# Mutating a nanobody against a bacterial antibiotic biosynthesis monooxygenase

The starting design was a nanobody (VHH) that set all three CDR loops against a largely helical surface of its target, a bacterial antibiotic biosynthesis monooxygenase.

Target sequence: MLKRIWRGWTTPANADAYEELLRSTIFPGIKDRAIPGFVAIELLRRPLDTEVEFVTMMTFTDDNAVINFAGPSKEAVVPPAARKLLSRYETHAAQYELRIG

Starting nanobody: QVQLQESGGGLVQAGGSLRLSCTTSGFTFSHYIMSWFRQAPGEEREFVGAITGSIGITDYADSVEGRFTISRDNAKNTFYLQMNSLKTEDTAVYYCARDLFGFGREDTPKYYDVWGQGTQVTVSS

Structure prediction before any mutation:
């Protein structure tokens, strides 16, 4: 099992709209694709002093499953609608092997 | 079967208006980001704008902002491109496309998995 982790930050004013975009459009669309080896997608949210931090955490069966989702480069791609709401975001997603879970 | 079908293209005078429709079928429309692209002869496809399926957030290319408006009717599985103040440089084949969520780069065709057949828009001077 692999975890793919990606972070983005919004202003407090954009936080609810960003979460709703992911809840109602982005995450359902990923699930609808029926990507081979995709297991789960989760969103974590943490308020900071001037920003709200979001962590997108995906679970895949193996490295080929990540490639099925993101292509060979495993690029972290941000849709235009999400870019309008994000103040900043990571240019790369981090990939971890799940050891204990 | 997933399908996208554009309609409403035609010939229009510069300064005029035209409304394109993209009718969709075979998928849950509200789960996707939907986009308009255009392609002039001899050029690469150009992003025009996008709309989120459920909450209606829009984004536009700088070249059309203020003149073009994207809207949707979720009950009809249709989204629209209202084009106002048309210029001769807006002449192109217009396509609607479905974003693969999480891969969407504005100008990269591989991040859009379903495309319509295109509708010609010609703006005369």
């Amino acid at each position: 099992m692999l975890k793919r982790i990606w972070r983005g930050w919004t202003t407090p004013a954009n936080a609810d709209a960003y979460e709703e975009l992911l809840r109602s459009t982005i995450f359902p669309g990923i699930k609808d694709r029926a990507i081979p080896g995709f297991v789960a997608i989760e969103l974590l949210r943490r308020p900071l002093d001037t920003e709200v931090e979001f962590v997108t955490m995906m679970t895949f069966t193996d490295d080929n499953a990540v490639i099925n989702f993101a292509g060979p480069s495993k690029e972290a791609v941000v849709p235009p609608a999400a870019r309008k709401l994000l103040s900043r975001y990571e240019t790369h997603a981090a990939q971890y092997e799940l050891r204990i879970g | 079967q997933v399908q996208l079908q554009e309609s409403g293209g035609g010939l229009v005078q510069a300064g005029g208006s035209l409304r394109l429709s993209c009718t969709t079928s075979g998928f849950t429309f509200s789960h996707y980001i939907m986009s308009w692209f255009r392609q002039a002869p001899g050029e690469e496809r150009e992003f025009v704008g996008a709309i989120t399926g459920s909450i209606g957030i829009t984004d536009y290319a700088d070249s059309v902002e203020g003149r073009f408006t994207i809207s949707r009717d979720n009950a009809k599985n249709t989204f629209y491109l209202q084009m106002n103040s048309l210029k001769t440089e807006d002449t192109a084949v217009y396509y609607c496309a479905r974003d693969l969520f999480g891969f969407g780069r504005e100008d990269t065709p591989k991040y859009y998995d379903v495309w319509g057949q295109g509708t010609q828009v010609t703006v005369s001077s």

Numbering is sequential along each chain, not by antibody convention. In CDR1, His31 hydrogen-bonded to target Asp32, and Ile33 rested on target Ile26 and Pro79. CDR2 spanned target Leu21, Thr25, Pro80 and Lys84, while CDR3 placed Phe101 and Phe103 around target Ile26, Arg33 and Phe69.

All structures and outcomes here are computed predictions, untested by experiment. Each variant carried nanobody mutations and was compared with the template, the best design up to that point.

## Valine in place of Ile55, arginine in place of Asp59

Ile55 touched target Glu20 and Leu21, and Asp59 touched target Pro80 and Lys84. The variant scored below the template and had no reliable pose. Arginine may have repelled target Lys84, though neither mutation was tested alone.

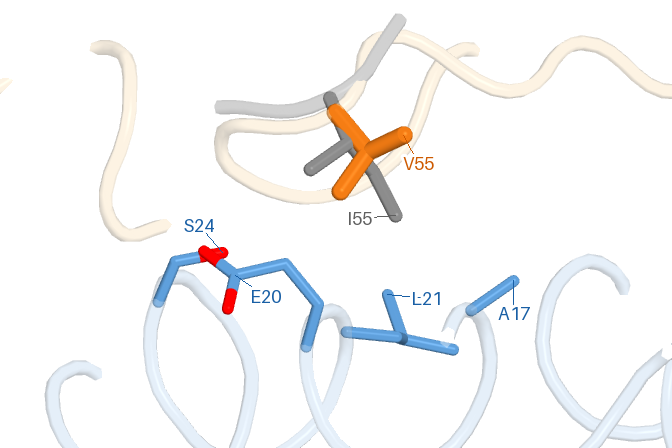
Valine in place of Ile55 near target Glu20 and Leu21, with the old side chain gray, the new orange and target residues blue. Each close-up shows one of several predicted models, with close polar atoms joined by dashes; the discussion ignores those that don't recur across predictions.

## Lysine in place of His31, tyrosine in place of Thr52

His31 contacted target Pro28 and Asp32, while Thr52 lay against target Leu21. The pair was predicted to be deleterious. No dependable pose emerged, perhaps because tyrosine crowded the interface or lysine fitted poorly.

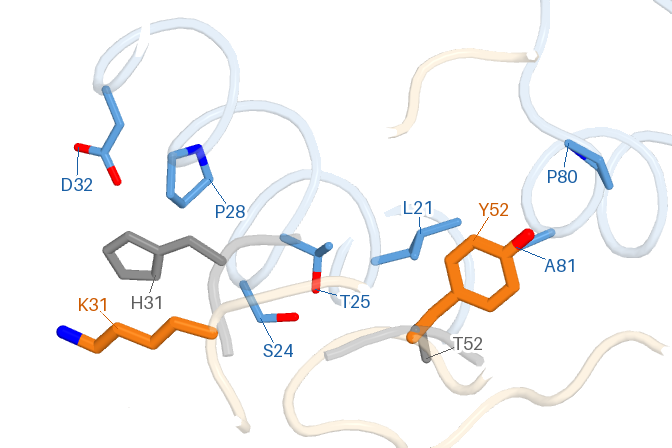
Lys31 and Tyr52 near target Leu21, Pro28 and Asp32.

## Asparagine in place of His31, glycine in place of Ile55

His31 bonded to target Asp32, and Ile55 covered target Leu21. This variant scored below the template. Its placement was uncertain, possibly because both replacements offered less packing surface.

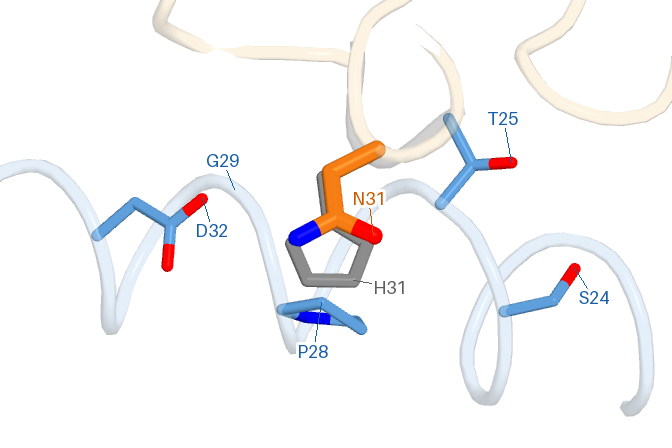
Asparagine in place of His31, near target Pro28 and Asp32.

## Asparagine in place of His31, glutamate in place of Leu100

His31 leaned on target Pro28, and Leu100 on target Arg33. The combination was predicted to be damaging. Glutamate can pair with arginine, but no trustworthy pose supported such a salt bridge.

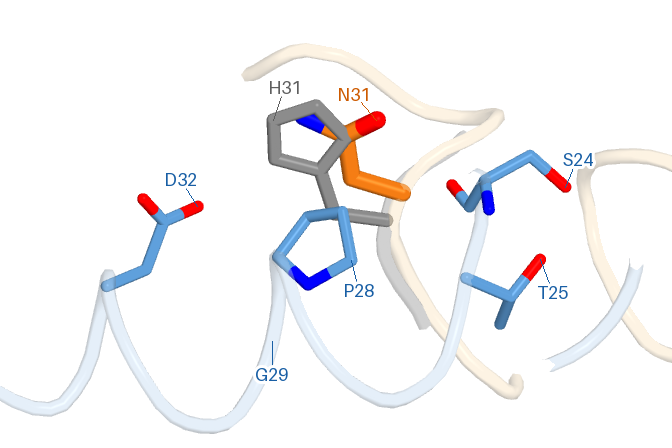
Asparagine in place of His31, beside target Pro28, Gly29 and Asp32.

## Isoleucine in place of Phe103, tryptophan in place of Glu106

Phe103 met target Arg33 and Phe69, while Glu106 touched target Pro80 and formed a salt bridge with target Arg83. The variant scored below the template and could not be placed confidently. Losing either the phenyl ring or the charge pair could account for this.

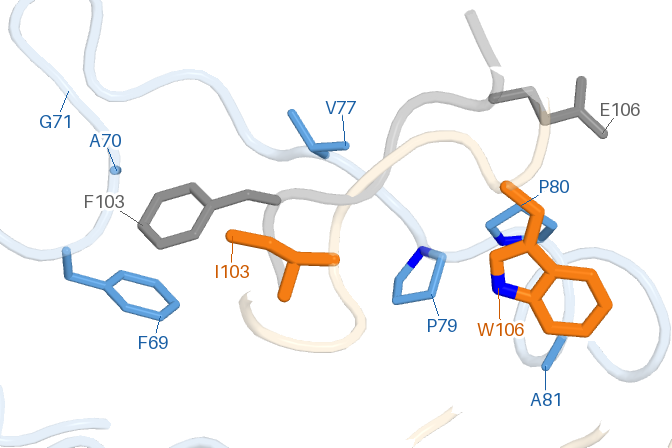
Ile103 and Trp106 near target Phe69 and Pro80.

## Threonine in place of Gly102, methionine in place of Tyr111

Gly102 only grazed target Pro79, as Tyr111 did target Glu75. The pair was predicted to be beneficial and entered the template. Thr102 now packed against target Phe69 and Met111 against target Val77, suggesting a gain from added nonpolar contact.

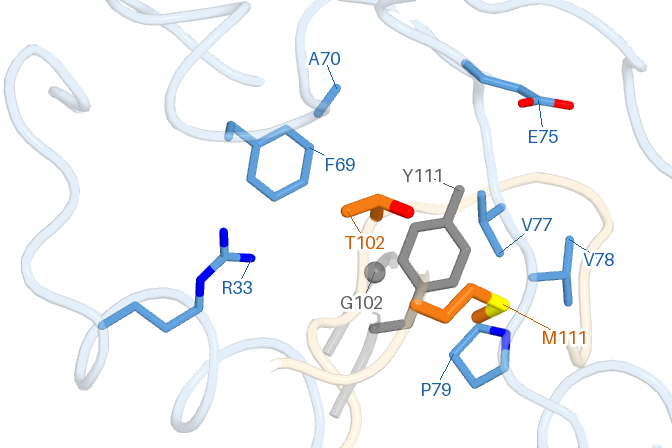
Thr102 and Met111 near target Phe69 and Val77.

## Valine in place of Ala50, glutamate in place of Ile55

Ala50 sat on target Pro80, and Ile55 on target Leu21. The mutations were predicted to be neutral and were not kept. Both contacts survived, and Glu55 hydrogen-bonded to target Thr25. Ser54, however, lost bonds to target Ser24 and Thr25, perhaps cancelling the gain.

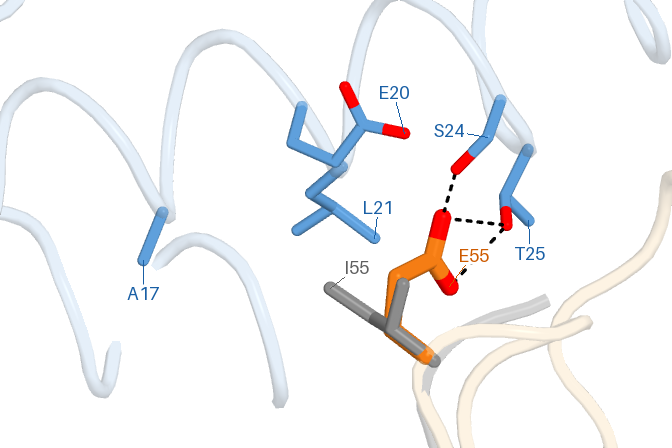
Glutamate in place of Ile55, near target Leu21, Ser24 and Thr25.

## Glutamine in place of His31, valine in place of Thr58

His31 engaged target Pro28 and Asp32, and Thr58 made a backbone hydrogen bond with target Lys84. The variant scored far below the template, without a credible pose. Repeated setbacks on replacing His31 suggested that its polar ring mattered, although another mutation was always present.

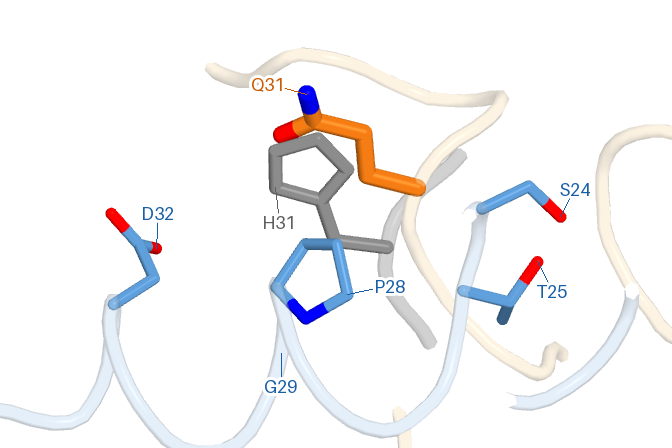
Glutamine in place of His31, near target Pro28 and Asp32.

## Proline in place of Leu100, glycine in place of Thr102

Leu100 rested against target Arg33, and Thr102 against target Phe69. The pair was predicted to be strongly deleterious, and the pose was unresolved. Proline restricts a backbone whereas glycine loosens it, so CDR3 may have changed shape.

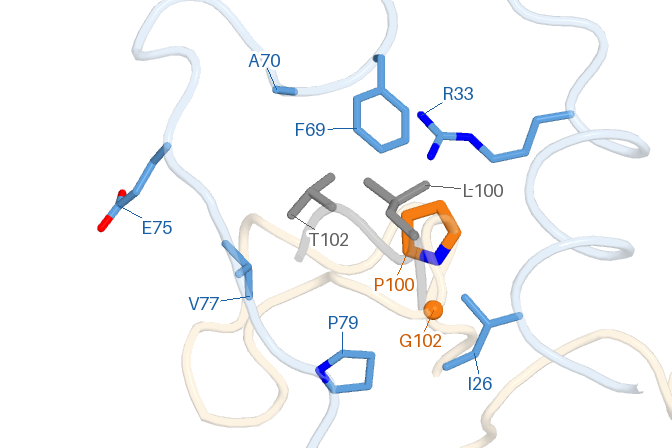
Pro100 and Gly102 overlaid near target Arg33 and Phe69.

## Proline in place of Thr108, glycine in place of Pro109

Neither original residue touched the target consistently. The variant scored far above the template and replaced it. The new residues made no lasting contact either, but Tyr32 now packed against target Gly29 and Arg33 and bonded to that glycine's backbone. The benefit was probably indirect, through a reshaped CDR3.

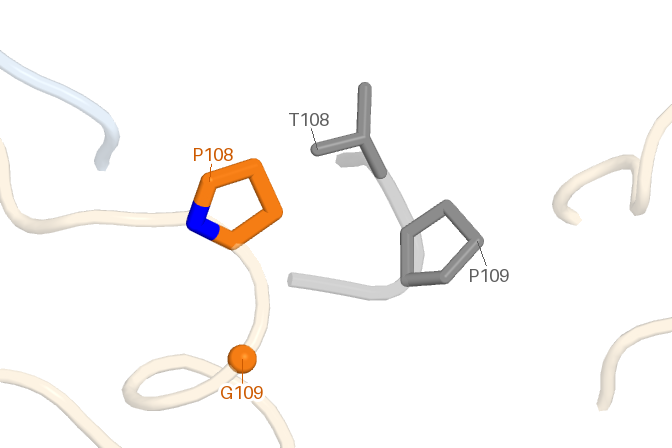
Proline in place of Thr108 and glycine in place of Pro109, with no target residue close enough to draw.

## Proline in place of Leu100, tyrosine in place of Met111

Leu100 contacted target Arg33, while Met111 spanned target Val77 and Pro79. The combination was predicted to be damaging. Pro100 made a backbone hydrogen bond with target Arg33, but Tyr111 reached only target Val77, and Tyr32 lost its contacts. These losses apparently outweighed the new bonds.

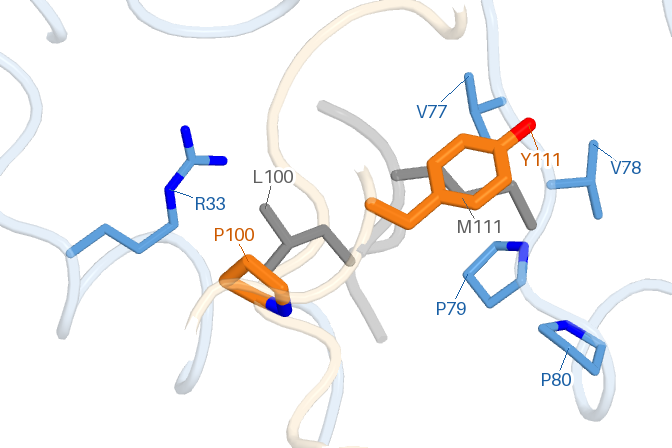
Pro100 and Tyr111 near target Arg33, Val77 and Pro79.

## Leucine in place of Phe103, asparagine in place of Asp107

In this template, Phe103 nestled among hydrophobic target residues including Trp6, Leu22, Ile26 and Phe27, while Asp107 skimmed target Ala70 and Pro72. The variant scored below the template. Leu103 merely brushed target Phe69 through Gly71, and Asn107 had no stable partner. Lost aromatic packing was the likelier cause.

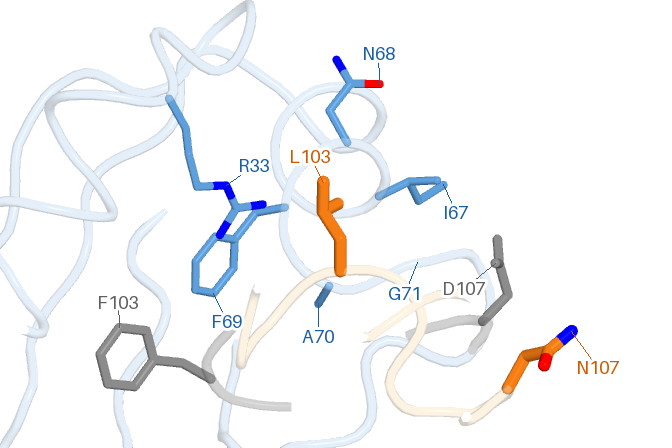
Leu103 and Asn107 with target Phe69, Ala70 and Gly71.

## Arginine in place of Tyr32, tyrosine in place of Met111

Tyr32 lay on target Gly29 and Arg33, and Met111 on target Val77 and Pro79. The pair was predicted to be severely damaging. The pose shifted, and although Tyr111 bonded to target Glu75, Arg32 scarcely reached target Thr25. Repulsion from target Arg33 may have contributed.

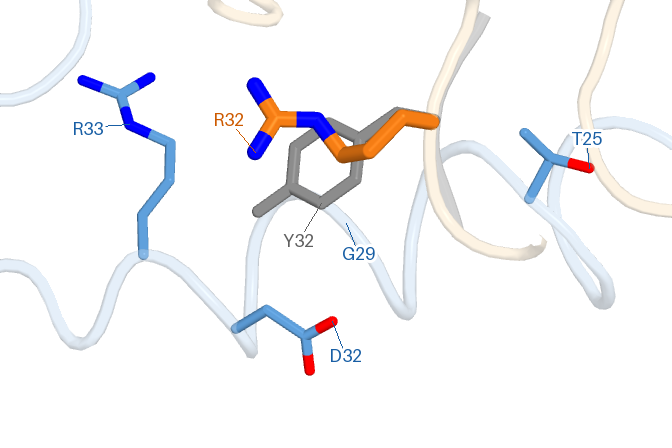
Arginine in place of Tyr32, near target Thr25, Gly29 and Arg33.

## Methionine in place of Asp99, glycine in place of Thr102

Asp99 lightly touched target Pro79 and Pro80, while Thr102 met target Phe69. The variant was predicted to be highly advantageous and became the template. In a shifted pose, Met99 packed against both prolines, and Gly102 made only glancing contacts. Ser30 and Phe101 gained backbone hydrogen bonds with target Thr25 and Arg33, respectively, as Tyr32 disengaged. Methionine plausibly suited the nonpolar proline rings better than aspartate, though its effect was not isolated.

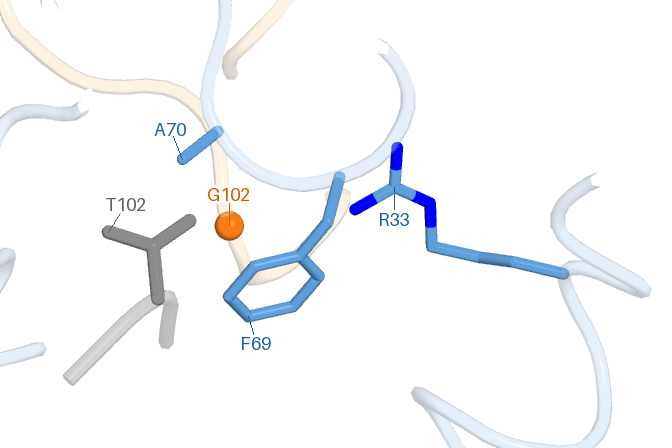
Glycine in place of Thr102, near target Arg33, Phe69 and Ala70.

## Tyrosine in place of Gly53, methionine in place of Ile55

Gly53 grazed target Thr25, and Ile55 covered target Glu20 and Leu21. The variant scored far below the template. Met55 kept those partners and added target Ala17, but Tyr53 found none, and Ile33 and Ser54 lost contacts along the same helix. The bulky tyrosine may have distorted CDR2.

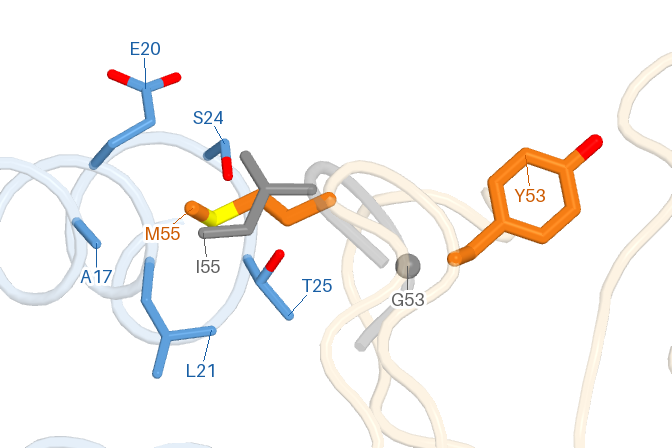
Tyr53 and Met55 with target Ala17, Leu21 and Thr25.

## Leucine in place of Ile55, serine in place of Asp107

Ile55 lay against target Glu20 and Leu21, while Asp107 skirted target Ala70 through Ser73. The mutations were predicted to be tolerated, with no clear gain, and were not kept. Leu55 preserved the packing and Ser107 stayed peripheral, which probably explains the similar result.

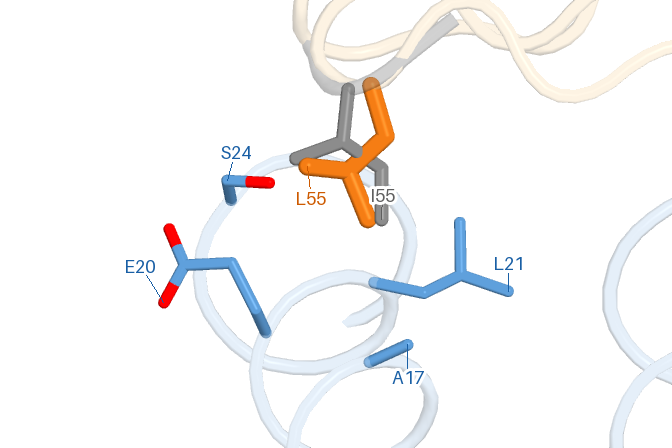
Leucine in place of Ile55, near target Glu20 and Leu21.

## Glutamate in place of Ala50, arginine in place of Asp59

Both original residues touched target Pro80, and Asp59 also met target Lys84. The pair was predicted to be strongly deleterious. Both replacements still reached the proline, but Arg59 lost the lysine, and Ile33 and Phe47 lost their packing. Crowding, buried charge or repulsion from the lysine could each have contributed.

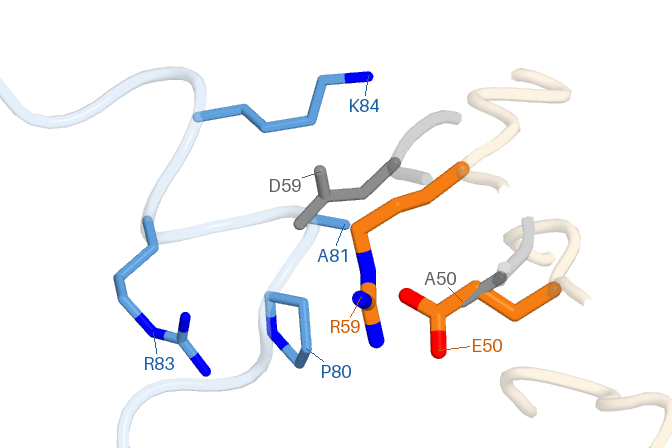
Glu50 and Arg59 near target Pro80, Arg83 and Lys84.

## The final design

The best design came from the variant with methionine in place of Asp99 and the original Gly102 restored. It also carried Pro108, Gly109 and Met111, and it scored far above the start, with a confidently predicted interface.

Final nanobody: QVQLQESGGGLVQAGGSLRLSCTTSGFTFSHYIMSWFRQAPGEEREFVGAITGSIGITDYADSVEGRFTISRDNAKNTFYLQMNSLKTEDTAVYYCARMLFGFGREDPGKMYDVWGQGTQVTVSS

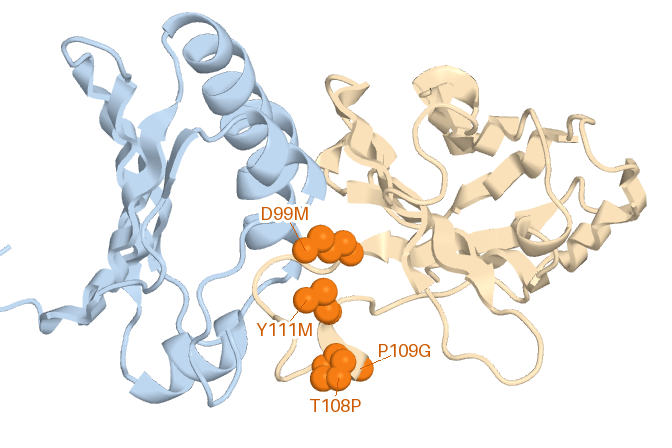
The final complex, with the target pale blue, the nanobody pale orange and side chains differing from the start as orange spheres.

## What the predictions favored

The predictions favored nonpolar cover for target Pro79 and Pro80, supplied by Ile33, Phe47, Ala50 and Met99. In CDR3, they favored aromatic rings at 101 and 103, which joined Leu100 around target Arg33, with Phe101 also reaching target Ile26, Ile30 and Phe69. Pro108 and Gly109 helped together, apparently through loop shape. Met111 arrived in a beneficial pair but was not among the final contacts.

Polar anchors completed the interface: His31 with target Asp32, Ser54 with target Ser24 and Thr25, and Thr58 and Asp59 with target Lys84. Position 55 accepted leucine or glutamate, each retaining contact with target Leu21.

The predictions disfavored replacing His31 or Phe103, adding bulk at 52 or 53, and introducing arginine at 32 or 59, glutamate at 50, or proline or glutamate at 100. Because mutations always came in pairs, each of these preferences remains an inference.